A tryptophan on one of the target's helices stands out in this binding site, among leucines, a tyrosine and several arginines. The target is a BlaI/MecI/CopY family transcriptional regulator from Spiroplasma, possibly just one domain of it, and the binder is a nanobody.

Target sequence: MEQIKILEIINRWGYLNTEQIALLLNKNNATVDTLIRILNNKKLIRVDQLTKKNIYTLSSLGNRKLGKKSKNIRINYNRLGAKLR

Starting nanobody: QVQLQESGGGLVQPGGSLRLSCAASGSILSIALMGWYRQAPGKQREQVATITDSGTINYADSVKGRFTISRDNAKNTVYLQMNSLKPEDTAVYYCNALYRDSWGNPQVSWGQGTQVTVSS

Backbone model:
């Protein structure tokens, strides 16, 4: 149930990082990171490491798990704190 | 960038009441969640209460029945009514918000904090 909730909020927002997921689910960051690792191992999410904080998007498999079509997610890296800082 | 400003902290006797306010300002498309957290000296910051744009509310067990969170969406403001205050409630209280900025990106902002002291 927790895994599906994470997929649902990532789908709703387009992309999220650990802190944002934790706030939405009322969980601590460590719990969310554990769930993220599980979802990544199941290939239900993609991990984007171009920013200071990793951001997560749904894979096509992740979207199909929710019964939804994949969408082209546009990420504005200039506003997300690229790893240059 | 969204700024959050807390107000309403202070010194109060045990059993007293305080009302905290936190107003969000800046370029905001929508605010999905606002919350109150607190940090006592030497302790980790802990969740006190959160409220979503759909009205879903969560409280820490230690404050249930004594604290009430509410939200004025028109003013992008969250409130924390704190009744029956105990010395254990002494902490710096922080608000936060999870929002979409004007670019559509999810963002989190934290306030600077307001001191609440419950003492004789």
């Amino acid at each position: 149930m927790e895994q599906i909730k994470i997929l649902e909020i990532i789908n709703r927002w387009g992309y999220l990082n650990t802190e944002q997921i934790a706030l939405l689910l009322n969980k601590n960051n460590a719990t969310v990171d554990t769930l993220i690792r599980i979802l990544n191992n199941k290939k239900l999410i993609r991990v984007d490491q171009l920013t200071k904080k990793n951001i997560y998007t749904l894979s096509s498999l992740g979207n199909r798990k929710l019964g939804k079509k994949s969408k082209n997610i546009r990420i504005n890296y200039n506003r997300l704190g690229a790893k240059l800082r | 960038q969204v700024q959050l400003q807390e107000s309403g902290g202070g010194l109060v006797q045990p059993g007293g009441s305080l009302r905290l306010s936190c107003a969000a300002s800046g370029s905001i498309l929508s605010i999905a969640l606002m919350g109150w957290y607190r940090q006592a000296p030497g302790k980790q910051r802990e969740q006190v209460a959160t409220i979503t744009d759909s009205g879903t509310i969560n409280y820490a067990d230690s404050v249930k029945g004594r604290f009430t969170i509410s939200r004025d969406n028109a003013k992008n403001t969250v409130y924390l009514q704190m009744n029956s205050l105990k010395p254990e409630d002494t902490a710096v209280y922080y608000c936060n918000a999870l929002y979409r900025d004007s670019w559509g990106n999810p963002q989190v902002s934290w306030g600077q904090g307001t001191q609440v002291t419950v003492s004789s």

Every structure and binding effect here comes from a prediction model, with nothing measured. Numbering runs sequentially along each chain, without an antibody scheme. Substitutions are always in the binder, and the residues they touch are the target's. The starting nanobody, whose CDR3 lies across that tryptophan, W13, serves as the current lead.

What happens with L to W at position 98, Y to W at 99 and P to S at 106? L98 packs against target W13, Q20 and L24, Y99 grazes W13, and P106 rests on W13, Y15, L16 and Q20. Computed binding goes down sharply, and no reliable pose emerges. Crowding at 98 or losing the proline ring could be responsible.

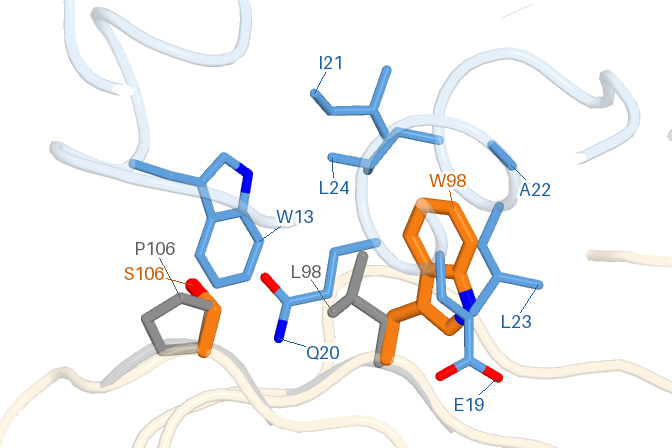
L to W at 98 and P to S at 106 on the earlier pose, near W13, Q20 and L24, with old side chains gray, new ones orange and target residues blue. Dashes in these pictures mark polar contacts in a single prediction; some don't hold up in repeat predictions, and the text doesn't count them.

How about S to F at 30, L to I at 33 and W to R at 103? S30 has no steady contact, L33 brushes target L23 and L24, and W103 lies against R79. The candidate is predicted to improve binding and becomes the current lead. I33 now packs on both leucines, and binder L98 reaches L23. That fuller hydrophobic contact may outweigh placing R103 near the likewise positive R79. F30 only skims W13.

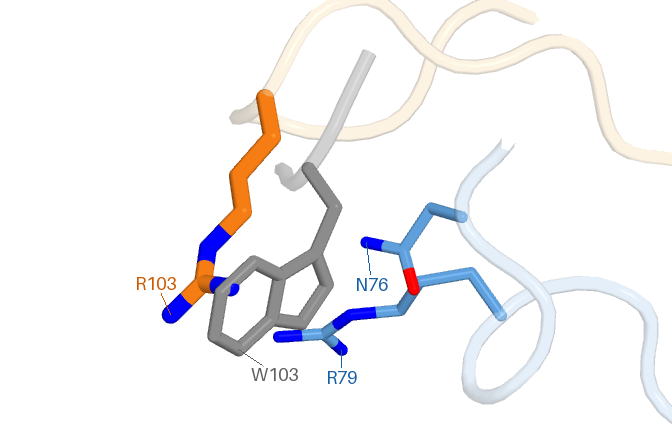
W to R at 103, with target N76 and R79.

What follows from F to R at 30, I to L at 33 and Q to G at 107? I33 covers the leucine pair, while F30 skims W13 and Q107 skims Q20, R79 and L80. The calculation strongly disfavors this set and cannot place it confidently. Leucine at 33 was tolerated at the start, so it is unlikely to explain everything.

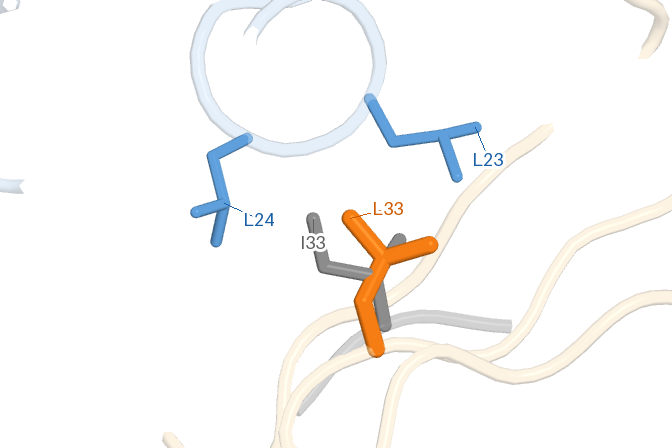
I to L at 33, with target L23 and L24.

What about R to K at 100 with P to E at 106? R100 lies on W13 and hydrogen-bonds to the target's R12 backbone, while P106 sits against W13 and Y15. Binding is predicted to weaken greatly, with no dependable pose. Lysine lacks arginine's flat guanidinium, and glutamate brings charge to a largely nonpolar spot.

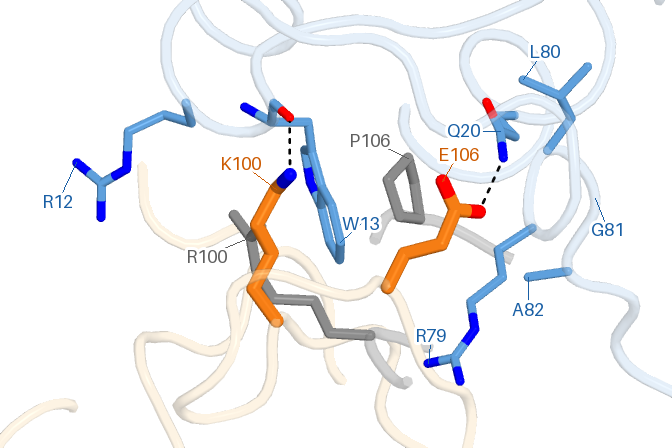
R to K at 100 and P to E at 106, near target R12, W13 and Q20.

What do N to G at 105 and Q to N at 107 do? N105 hydrogen-bonds to target Y15, and Q107 makes only glancing contacts. Computed binding goes up, and both substitutions join the current lead. G105 just brushes Y15, and N107 brushes Q20 and N78. These contacts do not explain the gain, though glycine may let the loop turn more easily.

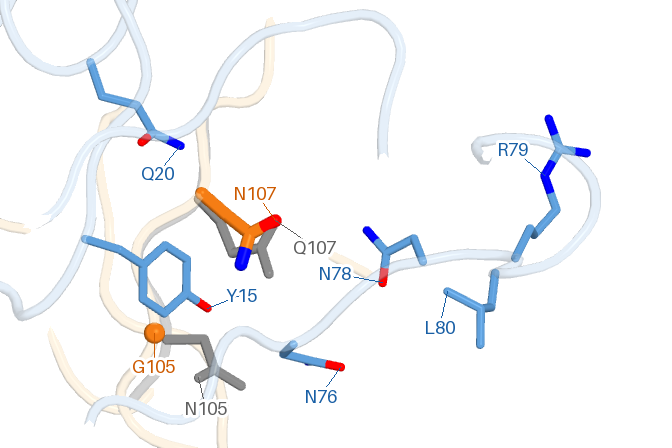
N to G at 105 and Q to N at 107, near target Y15, Q20 and N78.

What comes of L to R at 29, I to T at 57 and Y to S at 99? Of these, only Y99 reaches the target, grazing W13. The set is expected to help and is carried forward. The new side chains add no contacts, but the pose shifts: binder R103 packs on R74, P106 reaches L80, and V108 pairs its backbone with that of R79. V108 leaves E19 and L23, and binder Q47 loses its hydrogen bond to N26. The benefit seems indirect.

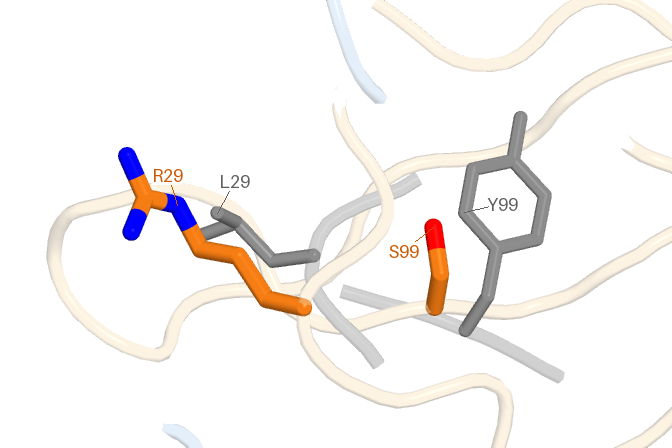
Y to S at 99 and L to R at 29, with no target residue near enough to draw.

How do T to D at 50 and G to M at 104 fare? T50 packs against target L23, and G104 lightly touches R12 and W13. They are predicted to impair binding severely, leaving the pose uncertain. A carboxylate against leucine is a plausible cause, as is bulk in the loop.

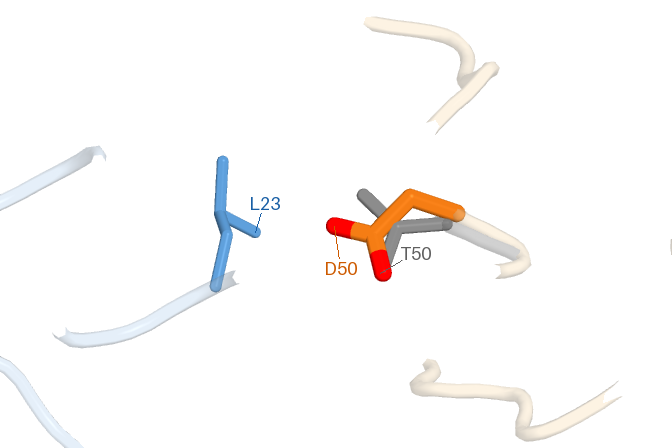
T to D at 50 on the earlier pose, beside target L23.

And N to H at 58 with R to W at 103? N58 hydrogen-bonds to target N26, while R103 lies along R74 and bonds to its backbone. Computed binding drops steeply. H58 keeps the N26 bond, but W103 moves to R79, and the P106 contact with L80 and the V108 backbone pairing disappear. Arginine's hold on R74 probably matters despite the like charges.

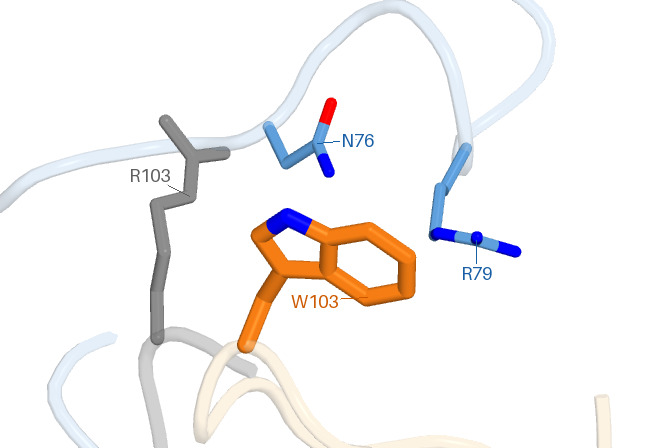
R to W at 103, the old binder laid onto the new pose, with target N76 and R79.

What of I to V at 33, S to M at 99 and G to L at 104? I33 sits on the target leucines, and the other two graze W13. This candidate is heavily disfavored by the calculation. V33 retains its contacts and L104 finds R79, but the pose shifts, costing the packing on R74 and L80. The larger loop residues may reposition CDR3.

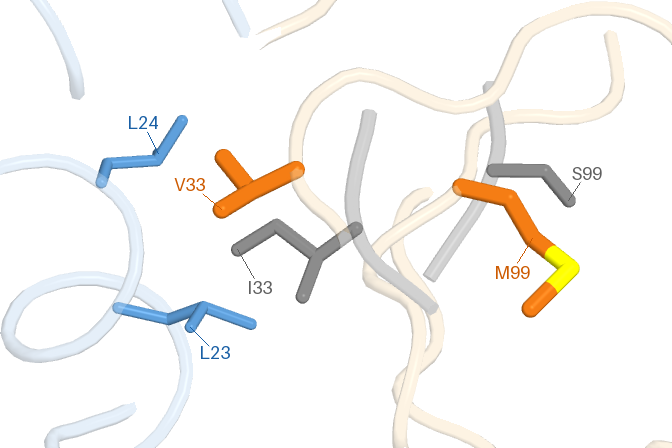
I to V at 33 and S to M at 99, with target L23 and L24.

What results from T to P at 50, G to E at 105 and V to N at 108? T50 touches L23, G105 skims W13 and Y15, and V108 packs on L80 while pairing with the R79 backbone. These are expected to hurt badly, and no pose is trustworthy. Proline may distort the binder's strand, and asparagine is a poor partner for leucine.

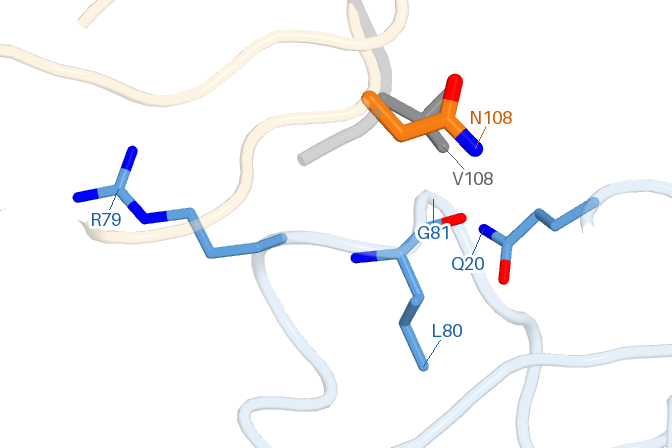
V to N at 108 on the earlier pose, near target R79 and L80.

How does the model treat A to W at 32, G to I at 105 and V to Q at 108? A32 and G105 lie by target W13, and V108 by L80. It predicts much weaker binding and settles on no pose. Added bulk beside W13 or polarity beside L80 could be the reason.

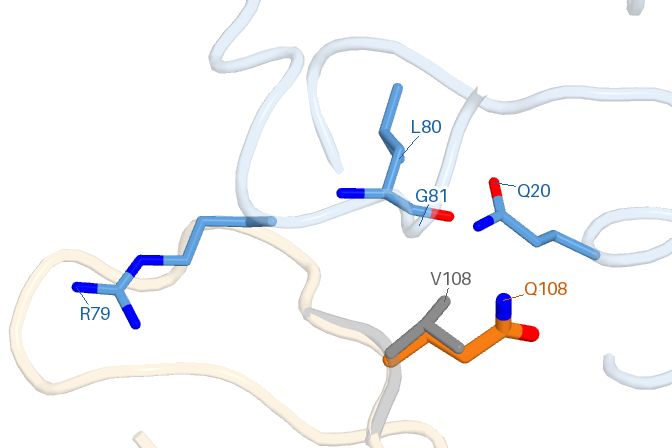
V to Q at 108 on the earlier pose, near target Q20, R79 and L80.

What if I changes to V at 33, G to S at 105 and P to R at 106? I33 meets the leucine pair, G105 skims Y15, and P106 contacts W13, Y15, L16, Q20 and L80. Computed binding falls far, without a credible pose. As with the earlier proline replacements, a compact nonpolar ring seems hard to replace here.

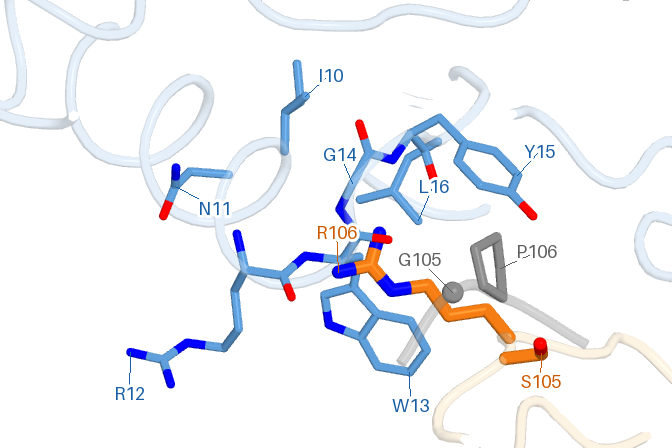
P to R at 106 and G to S at 105 on the earlier pose, near target W13, Y15 and L16.

What about N to D at 58 with G to S at 105? N58 bonds to target N26, and G105 brushes both aromatic residues. The pair is predicted to impair binding greatly. D58 loses its bond. S105 gains one to Y15 and touches R79, but packing on R74 and L80 is lost, suggesting that the Y15 bond is poor compensation.

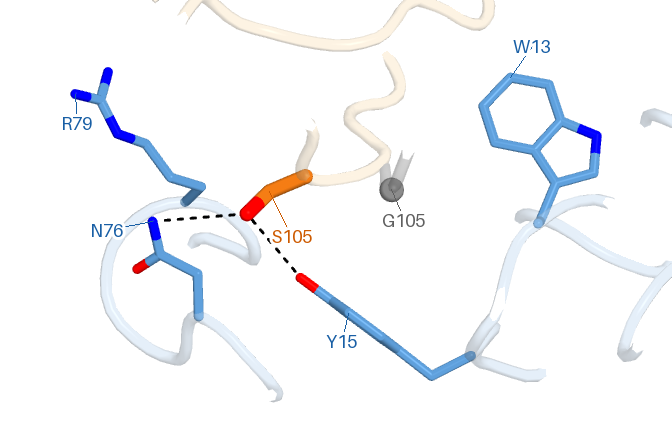
G to S at 105, with target W13, Y15 and R79.

Where do R to L at 103, G to Y at 105 and N to Q at 107 take the design? R103 holds target R74, G105 skims Y15, and N107 packs on R79. Computed binding goes down markedly. Y105 packs on Y15, but the pose shifts, L103 has no steady partner, and V108 loses R79 and L80. Aromatic contact apparently cannot offset these losses.

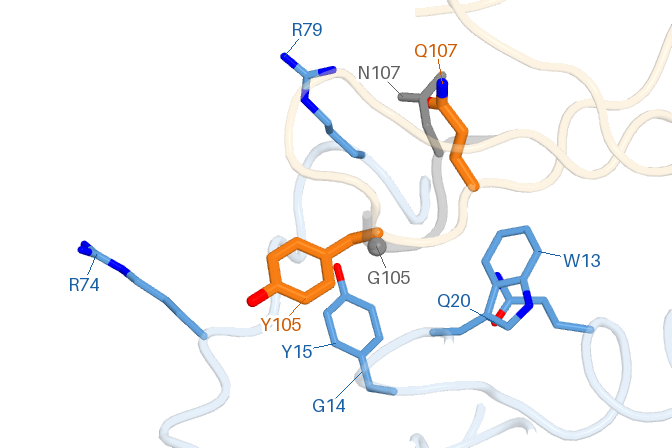
G to Y at 105 and N to Q at 107, near target Y15, Q20 and R79.

What is the effect of G to A at 105 and N to E at 107? G105 lies near target W13 and Y15, and N107 against R79. The calculation strongly disfavors them. A105 scarcely touches Y15, and E107 only grazes Q20, forming no salt bridge with R79. Packing on R74 and L80 goes too, so even a methyl at 105 may disturb the loop.

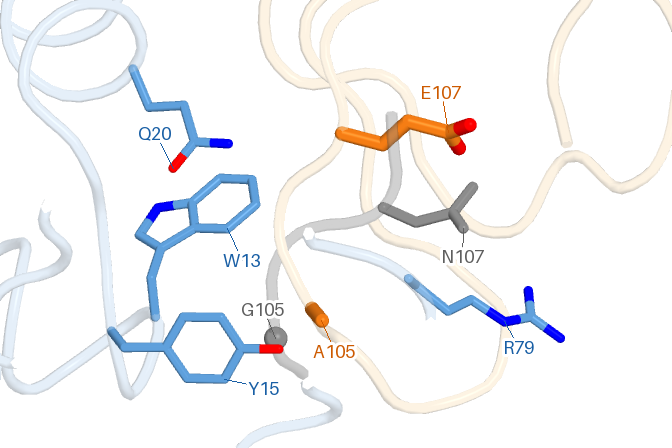
G to A at 105 and N to E at 107, near target Y15, Q20 and R79.

What happens with A to L at 32, L to Q at 98 and R to Y at 103? A32 and L98 both pack on target W13, and R103 on R74. The combination is expected to hurt greatly, and its placement is unresolved. Polar glutamine probably suits the surface of W13 and L24 poorly, though any of the three could contribute.

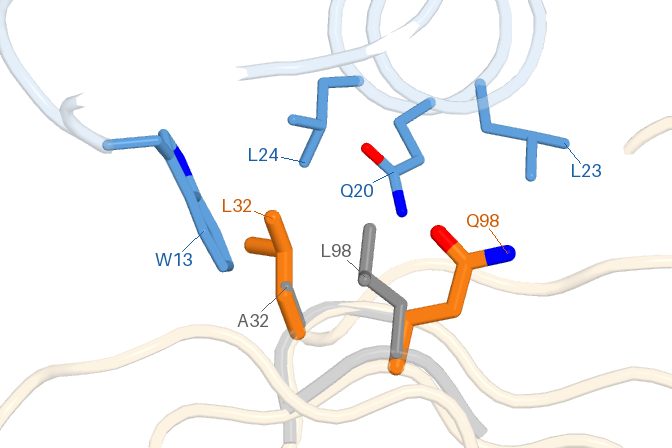
L to Q at 98 and A to L at 32 on the earlier pose, near target W13, L23 and L24.

How about N to T at 58, S to Y at 99 and R to S at 103? N58 bonds to target N26, S99 grazes W13, and R103 bonds to R74. Computed binding goes down, though less steeply. T58 merely packs on N26, Y99 still grazes W13, and the L80 contacts vanish. S103 bonds to N76, which may soften the loss.

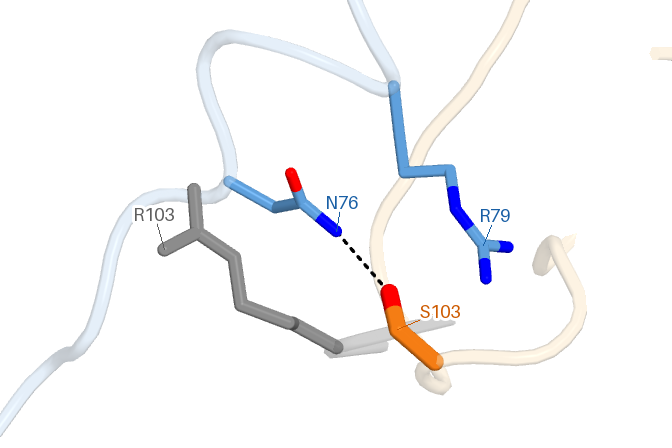
R to S at 103, the old binder laid onto the new pose, with target N76 and R79.

What do A to R at 32, S to G at 99 and N to V at 107 bring? A32 packs on target W13, S99 grazes it, and N107 rests on R79. Binding is predicted to weaken considerably. R32 still meets W13, but V107 hardly reaches R79, and binder I33, R103 and P106 lose packing on L23, R74 and L80, respectively. The long arginine may displace its neighbors.

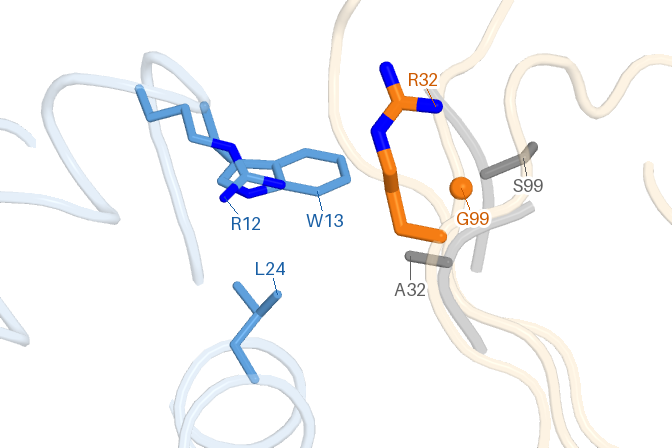
A to R at 32 and S to G at 99, near target R12, W13 and L24.

And N to K at 58, S to K at 99 and D to N at 101? N58 bonds to target N26, S99 skims W13, and D101 skims Y15 and R79. Computed binding plunges, with no convincing pose. Extra positive charge may be unwelcome at this arginine-rich site.

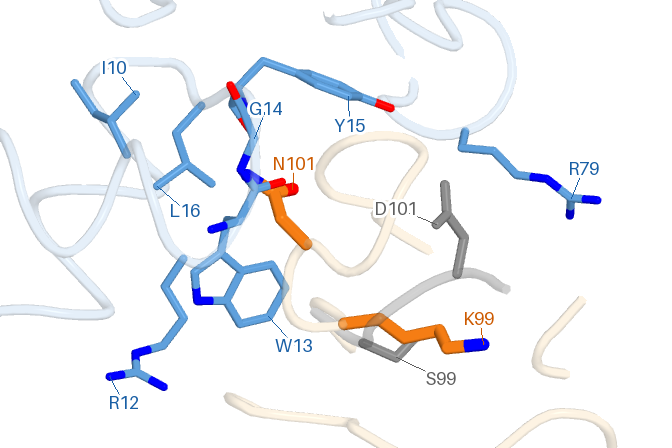
D to N at 101 and S to K at 99 on the earlier pose, near target R12, W13 and R79.

The best design overall is the sixth candidate, with a confidently modelled interface and far better predicted binding than the start. It carries R29, F30, I33, T57, S99, R103, G105 and N107.

Final nanobody: QVQLQESGGGLVQPGGSLRLSCAASGSIRFIAIMGWYRQAPGKQREQVATITDSGTTNYADSVKGRFTISRDNAKNTVYLQMNSLKPEDTAVYYCNALSRDSRGGPNVSWGQGTQVTVSS

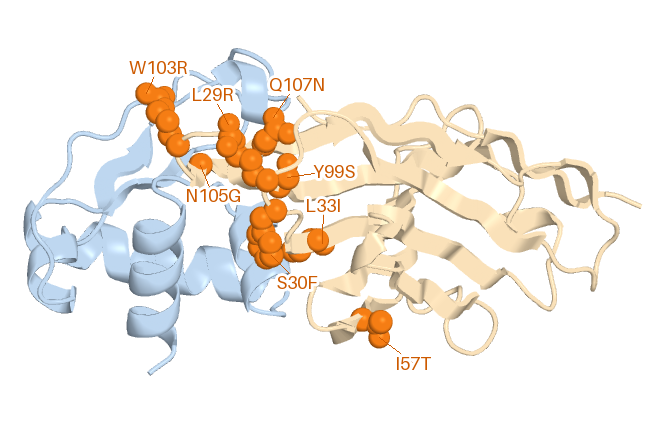
The final complex, target pale blue and binder pale orange, with side chains that differ from the start as orange spheres.

What does this target want from a binder? Since substitutions came in groups, each preference is an inference. The predictions favor covering target W13 with a small A32, an aliphatic L98, the ring of P106 and an R100 that also bonds to the R12 backbone. They favor I33 and T50 against the L23 and L24 patch, and N58 as a hydrogen-bond partner for N26. At the other edge, they favor R103 along R74, N107 against R79, and V108 packing on L80 while pairing with the R79 backbone, with glycines at 104 and 105. They disfavor replacing the proline, adding bulk at 32, 104 or 105, putting polar groups at 98 or 108, and gaining local contacts at the expense of those with R74 and L80.